# A helical minibinder against a GAF domain-containing protein

The starting design is a 93-residue minibinder that lays its first and third helices against a GAF domain-containing protein from Silvanigrellales, at a site made mostly of loops.

Target sequence: MIDSYLSSETDWLAQICNVTALLYESLREINWLGFYLLKEKELILGPFQGKMACTRIALDKGVCGAAATQLKTLRVDNVHKFEGHIACDSATFSELVIPLFYPNRKPAIETLIGVLDIDSPVFARFSETDQKGLEKIAELISSKISFPNAPKLFE

Starting binder sequence: SGLSEEELRKAALEEELREVLREVTRLYIELMKSKDPRERARIVRRFYRALRRMLRIGKKLGNWEEQQERVDVARDMIEEIMRKAREEAAAAN

Here is the predicted structure of the unmutated complex.
Amino acid sequence: MIDSYLSSETDWLAQICNVTALLYESLREINWLGFYLLKEKELILGPFQGKMACTRIALDKGVCGAAATQLKTLRVDNVHKFEGHIACDSATFSELVIPLFYPNRKPAIETLIGVLDIDSPVFARFSETDQKGLEKIAELISSKISFPNAPKLFE
Amino acid sequence: SGLSEEELRKAALEEELREVLREVTRLYIELMKSKDPRERARIVRRFYRALRRMLRIGKKLGNWEEQQERVDVARDMIEEIMRKAREEAAAAN
Repeated sequence: MIDSYLSSETDWLAQICNVTALLYESLREINWLGFYLLKEKELILGPFQGKMACTRIALDKGVCGAAATQLKTLRVDNVHKFEGHIACDSATFSELVIPLFYPNRKPAIETLIGVLDIDSPVFARFSETDQKGLEKIAELISSKISFPNAPKLFE
Repeated sequence: SGLSEEELRKAALEEELREVLREVTRLYIELMKSKDPRERARIVRRFYRALRRMLRIGKKLGNWEEQQERVDVARDMIEEIMRKAREEAAAAN
């Protein structure tokens, strides 16, 4: 469903808004799902489903900041044991954060679009299988959606 | 159907694992709220029983190492709560 929708709609904001809603609706036992988009030196809240969230996350803060700076997915079974955790939603117990990169580029801060952040009130909600499946979806998102501010310095 | 017997068995085990993870979550929350040493002991016993069940499911699914990592995290969660409880009891005396 995501793939066919992304092929029919061409506006990046409309695409990511509905992808957010579709993913949130498709996953059981999560309480938040959304994107944080990299702008300059911090992650800014993008489209999401769930309760109000932090609007800005420094690159050295929380699971989202850590995933962005480590340039890899972080799967956290218990956020309360994660050093530097930001408690944007006190009901969150576990979290999966997947960085998105502009397609056909090596993972680097310069090629980072942002992160997909998924929270759950259940301990260890996200398995390795969940991670692999959602990473494939994140890759599809980054390849099909033309996010603004693609590295023009790369032209 | 479109699923083999193996796929159906695997799906049932995955659902059982999700149920156990929900139980671990509930027991942790109950332990955080409990003030009674006898009640805490009962919760801890149920918690460890759930952790053993996770490992048994992991063996059947072929992902025992993943479940062991989760069990280690969960064990640390219990030990922290019980350590704090012992400290509070000592301070009250």

The target's Phe123 lies at the center, surrounded by the binder's Leu21, Val24, Thr25, Arg70, Val73, Ala74 and Met77. The target's Phe93 extends this nonpolar patch, while its Arg28, Glu29 and Arg75 form salt bridges around the edge.

Every structure and binding verdict here comes from computation, with no experiment behind it. Each step makes substitutions in the baseline, the best design so far, and is compared with it.

## The central loop and its flanks

What follows from p.Arg70Phe, given that the binder's Arg70 rests against target Phe123 and Ala124 and hydrogen-bonds to the backbone of Ala124 and Phe126?

The substitution is predicted to be very harmful, and the model finds no reliable placement for the binder. A phenyl ring cannot donate hydrogen bonds, so it probably leaves the loop's carbonyl oxygens without a partner.

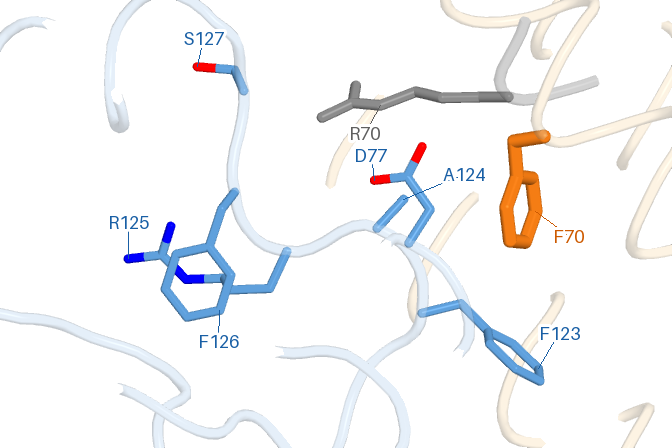
The p.Arg70Phe site near target Phe123, Ala124 and Phe126, with the old side chain gray, the new one orange and target residues blue. The close-ups each come from a single predicted structure, whose polar contacts are dashed; the discussion ignores those that don't recur across predictions.

How does the binder fare with p.Arg18Lys/p.Arg70Ala, which alters both a positive charge near the target's like-charged Arg28 and the arginine bonded to the loop backbone?

It is predicted to bind worse, and it sits differently. Lys18 forms a salt bridge with target Asp77, while Ala70 makes no lasting contact. Losing the backbone bonds may free the binder to shift, though the substitutions are not tested separately.

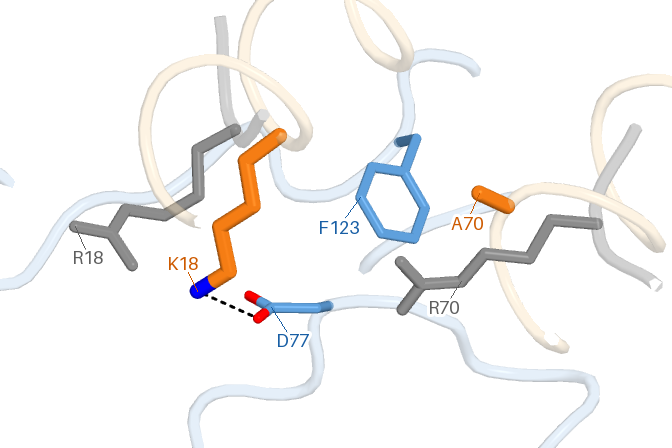
The p.Arg18Lys/p.Arg70Ala sites with target Asp77 and Phe123, the old binder overlaid on the new pose.

The binder's Val24 touches target Phe123, and its Thr25 touches Phe93 and Val122 while hydrogen-bonding to the Phe123 backbone. What does p.Val24Asn/p.Thr25Val do?

By the model, this variant is far less likely to bind, and its position is uncertain. Asparagine puts a polar amide against an aromatic ring, and valine keeps threonine's shape but lacks its hydroxyl. Either could be responsible.

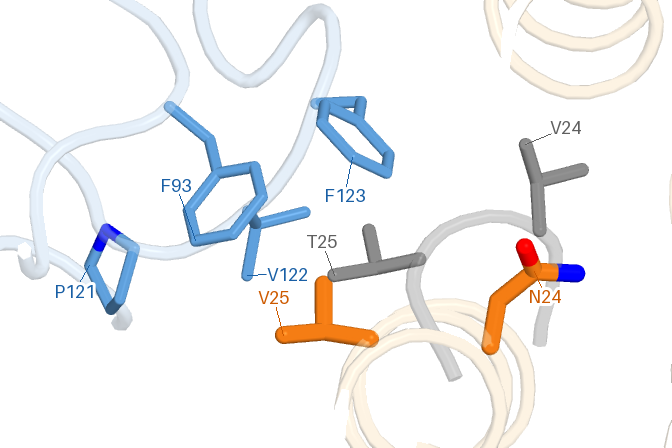
The p.Val24Asn/p.Thr25Val sites beside target Phe93, Val122 and Phe123.

What about p.Arg18Glu/p.Val24Tyr, which reverses the charge near target Arg28 and enlarges the valine lying against target Phe123?

The pair is predicted to be strongly deleterious, with no dependable pose. Glutamate might be expected to suit the nearby arginine, so crowding by tyrosine is a plausible cause, but neither effect is isolated.

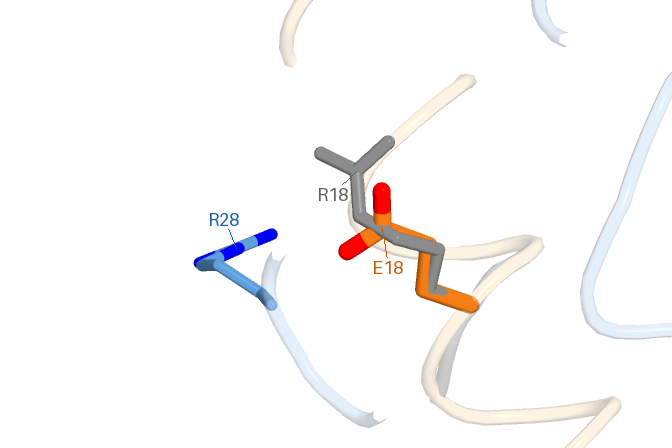
The p.Arg18Glu site near target Arg28, with the variant superimposed on the earlier design's pose.

The binder's Arg22 forms a salt bridge with target Glu29 and leans on Val122, while Arg70 holds the loop backbone. How does p.Arg22Met/p.Arg70Ile turn out?

Predicted binding is much worse, and no convincing complex emerges. Both new side chains are nonpolar and can supply neither the salt bridge nor the backbone bonds, which probably matters more than any packing they offer.

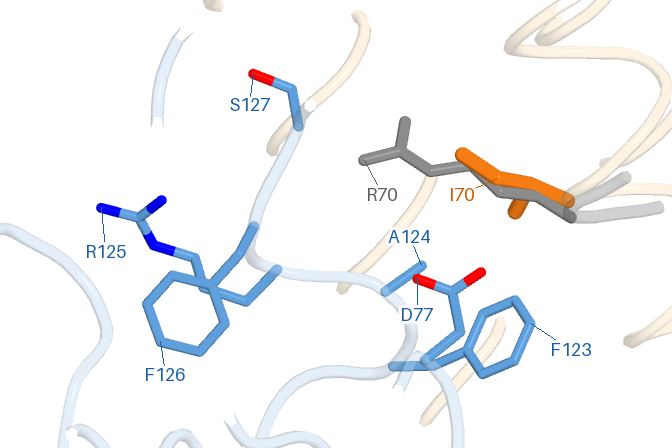
The p.Arg70Ile site beside target Phe123, Ala124 and Phe126.

## The edge at target Ser127 and Glu128

The binder's Leu21 lies against target Phe123 and Ala124. Its Glu66 pairs with target Arg75, touches Ser127 and Glu128, and hydrogen-bonds to the Glu128 backbone despite their like charges. What is the effect of p.Leu21Glu/p.Glu66Val?

This step is predicted to be severely harmful, leaving the binder without a settled position. It places a charge on the nonpolar patch and removes one from a polar edge, and either mismatch may be enough.

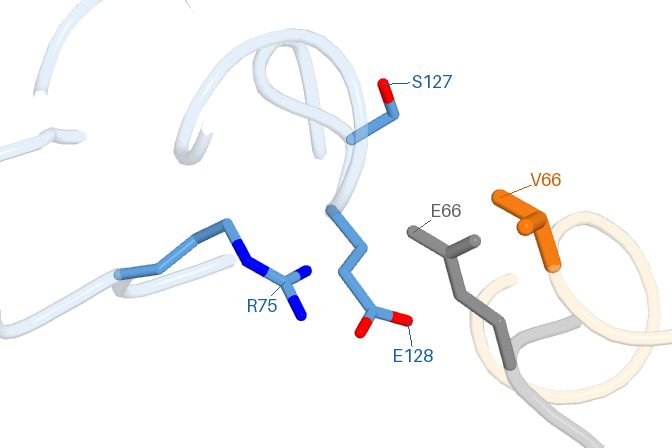
The p.Glu66Val site near target Arg75, Ser127 and Glu128.

What happens with p.Glu66Asp alone, which keeps the charge facing target Arg75, Ser127 and Glu128 but shortens the side chain by one carbon?

The binder is predicted to bind worse. Asp66 loses the salt bridge, the packing and the backbone bond, yet remains near the negative charge of target Glu128. Reach appears to matter here as well as charge.

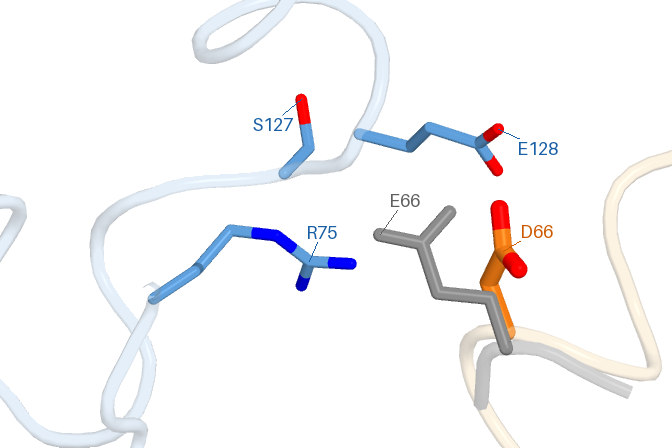
The p.Glu66Asp site with target Arg75, Ser127 and Glu128.

And p.Glu66Pro, which puts a rigid ring in place of the glutamate bonded to the target's Glu128 backbone?

The model rates binding as far less likely and cannot place the binder with confidence. Proline has no group to replace the carboxylate, and it may also distort the third helix.

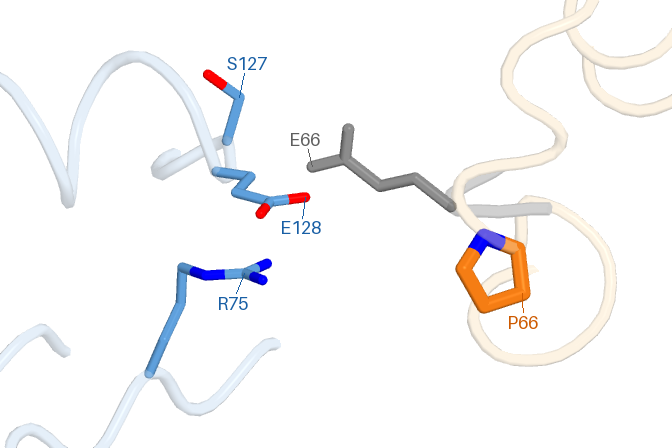
The p.Glu66Pro site facing target Arg75, Ser127 and Glu128.

The binder's Asp76 only grazes target Lys81, whereas Glu66 engages Arg75, Ser127 and Glu128. How does p.Glu66Met/p.Asp76Glu compare with the baseline?

It is predicted to be highly deleterious and yields no trustworthy pose. Methionine has roughly glutamate's reach without its polar tip, making it the likelier cause, although Glu76 may contribute.

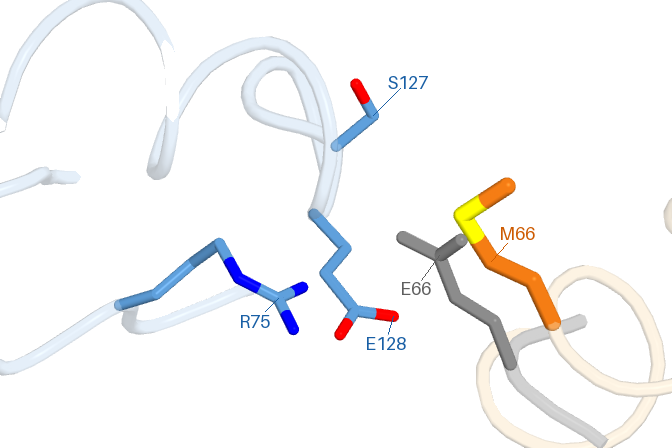
The p.Glu66Met site alongside target Arg75, Ser127 and Glu128.

What does the model make of p.Glu66Tyr, which trades the carboxylate paired with target Arg75 for an aromatic ring bearing a hydroxyl?

It predicts much worse binding, again with an unresolved placement. Tyrosine can form hydrogen bonds, but its bulk and lack of charge probably make it a poor substitute here. The starting design remains the baseline.

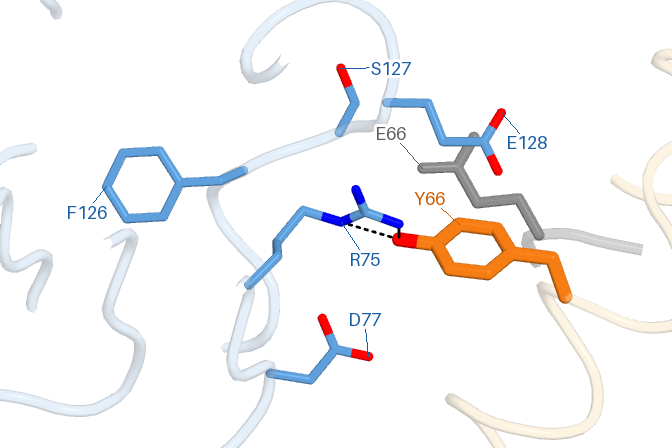
The p.Glu66Tyr site among target Arg75, Phe126, Ser127 and Glu128.

## The aromatic patch and its polar border

The binder's Met77 nestles against target Asn78, Phe93 and Phe123. What comes of p.Met77Phe?

This substitution is predicted to be helpful, and it enters the baseline. Phe77 lies against target His80 and Lys81. Elsewhere in the binder, Tyr28 gains contact with target Phe123 as Val73 loses it. The broad ring probably suits the histidine ring and the lysine's hydrocarbon stem, extending the interface onto a target helix.

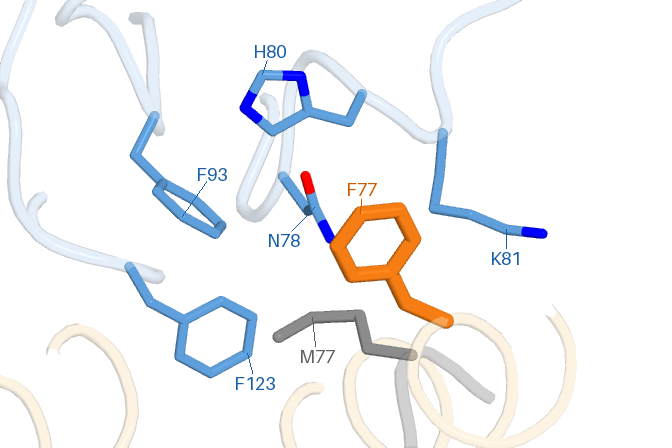
The p.Met77Phe site with target Asn78, His80, Lys81, Phe93 and Phe123.

With Phe77 in place, what does p.Arg18Met/p.Arg70Lys do to a binder whose Arg18 sits near target Arg28 and whose Arg70 bonds to the backbone of target Ala124 and Phe126?

The variant is predicted to bind better, so both substitutions are carried forward. Met18 rests on target Glu29 and Arg125 and brings no like charge to Arg28. Lys70 keeps the backbone bonds and the packing, and also touches target Asp77. Relief of repulsion and a well-placed amine may both help, but their shares are unknown.

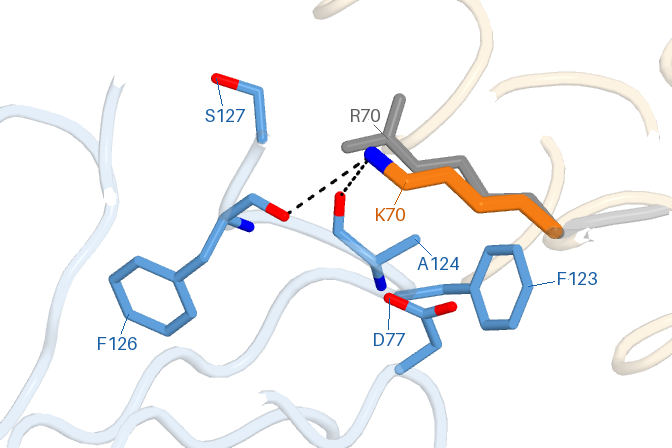
The p.Arg70Lys site near target Asp77, Phe123, Ala124 and Phe126.

The binder's Met18 now touches target Glu29 and Arg125, and Glu66 still holds Ser127 and the Glu128 backbone, though no longer Arg75. What follows from p.Met18Val/p.Glu66Gln?

By the model, binding becomes far less likely. Val18 only brushes target Glu29, and Gln66 scarcely meets Ser127 and Glu128. Among other losses, Lys70 gives up its bond to target Phe126, and Arg22 leaves target Val122. Valine may be too short, and an amide may be a weaker backbone partner than a carboxylate.

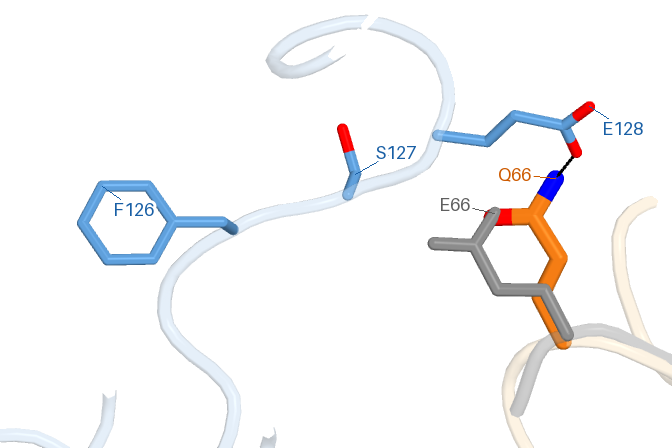
The p.Glu66Gln site beside target Phe126, Ser127 and Glu128.

The binder's Arg22 pairs with target Glu29 and touches Val122, close to the like-charged Arg28, while Ala74 sits against target Phe123. How does p.Arg22Asn/p.Ala74Arg fare?

It is predicted to be very harmful, and no clear binding arrangement is found. Asparagine cannot make the salt bridge, and arginine may be too large and polar for the space beside Phe123. Either or both could explain the result.

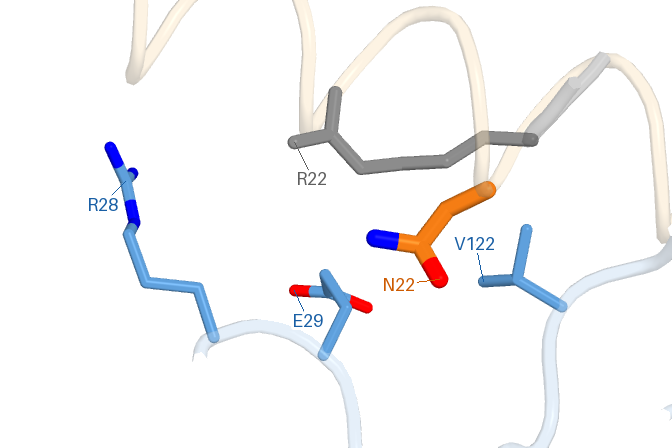
The p.Arg22Asn site with target Arg28, Glu29 and Val122.

What about p.Lys70Gln/p.Ala74Glu, replacing the lysine that contacts target Asp77 and the loop from Phe123 to Phe126, along with the alanine against Phe123?

The model predicts far worse binding and gives no credible pose. Glutamine can donate hydrogen bonds but is shorter and uncharged, while Glu74 would bring a negative charge next to the aromatic ring. The two effects cannot be separated.

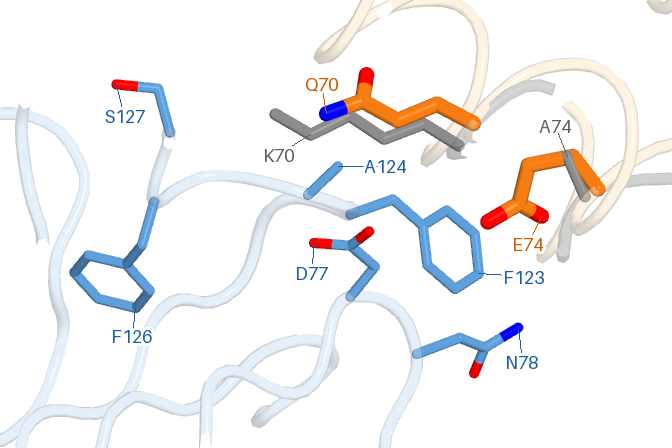
The p.Lys70Gln/p.Ala74Glu sites near target Asp77, Phe123, Ala124 and Phe126.

In this baseline, Glu66 bonds to the target's Glu128 backbone, and Phe77 touches target Asn78, His80 and Lys81. What is the result of p.Glu66Met/p.Phe77Met?

The combination is predicted to be strongly deleterious. Met66 touches target Glu128 without a hydrogen bond, and Met77 returns to target Asn78, Phe93 and Phe123. The binder's Tyr28 loses target Phe123, and its Glu80 loses a salt bridge to target Lys81. Giving up both the polar bond and the ring probably loosens both ends of this contact surface.

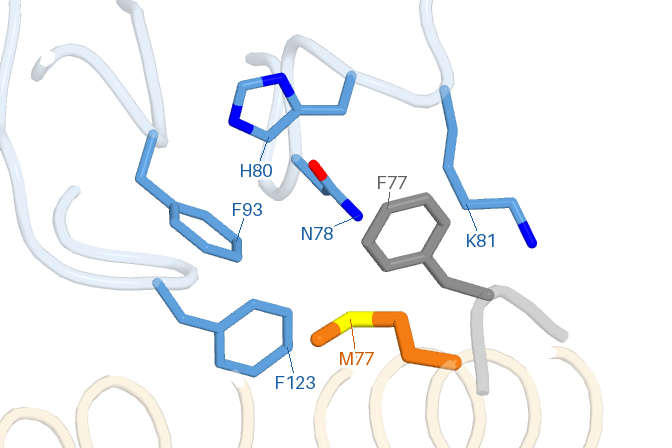
The p.Phe77Met site among target Asn78, His80, Lys81, Phe93 and Phe123.

The binder's Tyr28 lies against target Phe93 and Phe123, whereas Ala50, on the second helix, has no regular contact with the target. What does p.Tyr28Leu/p.Ala50Leu do?

The pair is predicted to be beneficial and becomes the baseline. Leu28 keeps both aromatic partners, and the binder's Ile29 now reaches target Phe93, although Arg22 loses target Val122. The smaller leucine may let the helix settle closer. Leu50 stays clear of the target, so interface contacts cannot explain any part it plays.

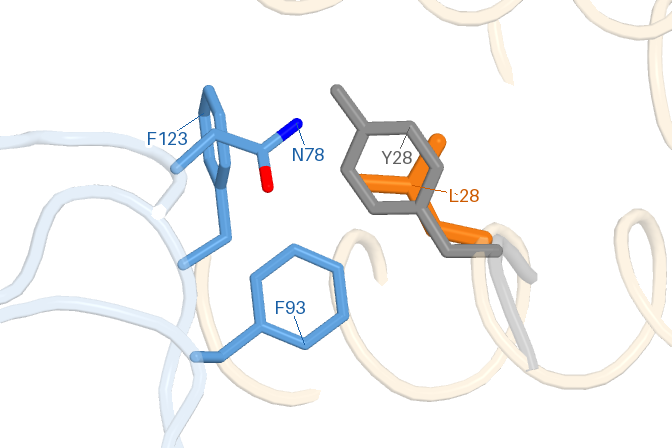
The p.Tyr28Leu site next to target Asn78, Phe93 and Phe123.

## What this target wants from a binder

The best design carries p.Arg18Met/p.Tyr28Leu/p.Ala50Leu/p.Arg70Lys/p.Met77Phe. It is predicted to bind far better than the starting design, and its interface is modelled with confidence.

Final binder sequence: SGLSEEELRKAALEEELMEVLREVTRLLIELMKSKDPRERARIVRRFYRLLRRMLRIGKKLGNWEEQQEKVDVARDFIEEIMRKAREEAAAAN

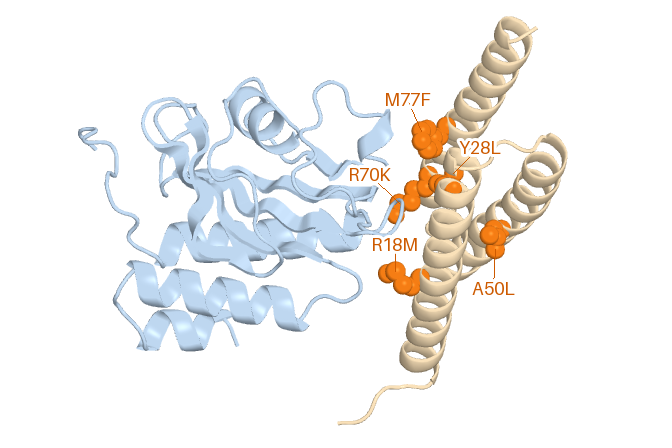
The whole final complex, with the target pale blue, the binder pale orange and side chains that differ from the start as orange spheres.

The predictions favor nonpolar cover over the target's Phe93, Phe123 and Ala124, supplied by the binder's Leu21, Val24, Leu28, Ile29, Met32, Val73 and Ala74. At binder position 77 they prefer phenylalanine to methionine, with the ring reaching target His80 and Lys81.

They also favor side chains that bond to the target's backbone: threonine at 25 for Phe123, a long, positively charged donor at 70 for Ala124 and Phe126, and glutamate at 66 for Glu128. At the rim, the best design has methionine at 18 and salt bridges from its Glu15, Arg22 and Glu80 to target Arg28, Glu29 and Lys81, respectively.

The clearest things to avoid, by the model, are shortening or replacing Glu66 and putting a nonpolar side chain at 70. The predictions also argue against polar or bulky residues at 21, 24 and 74, and against losing the hydroxyl at 25 or the charge at 22, though that evidence comes only from paired substitutions.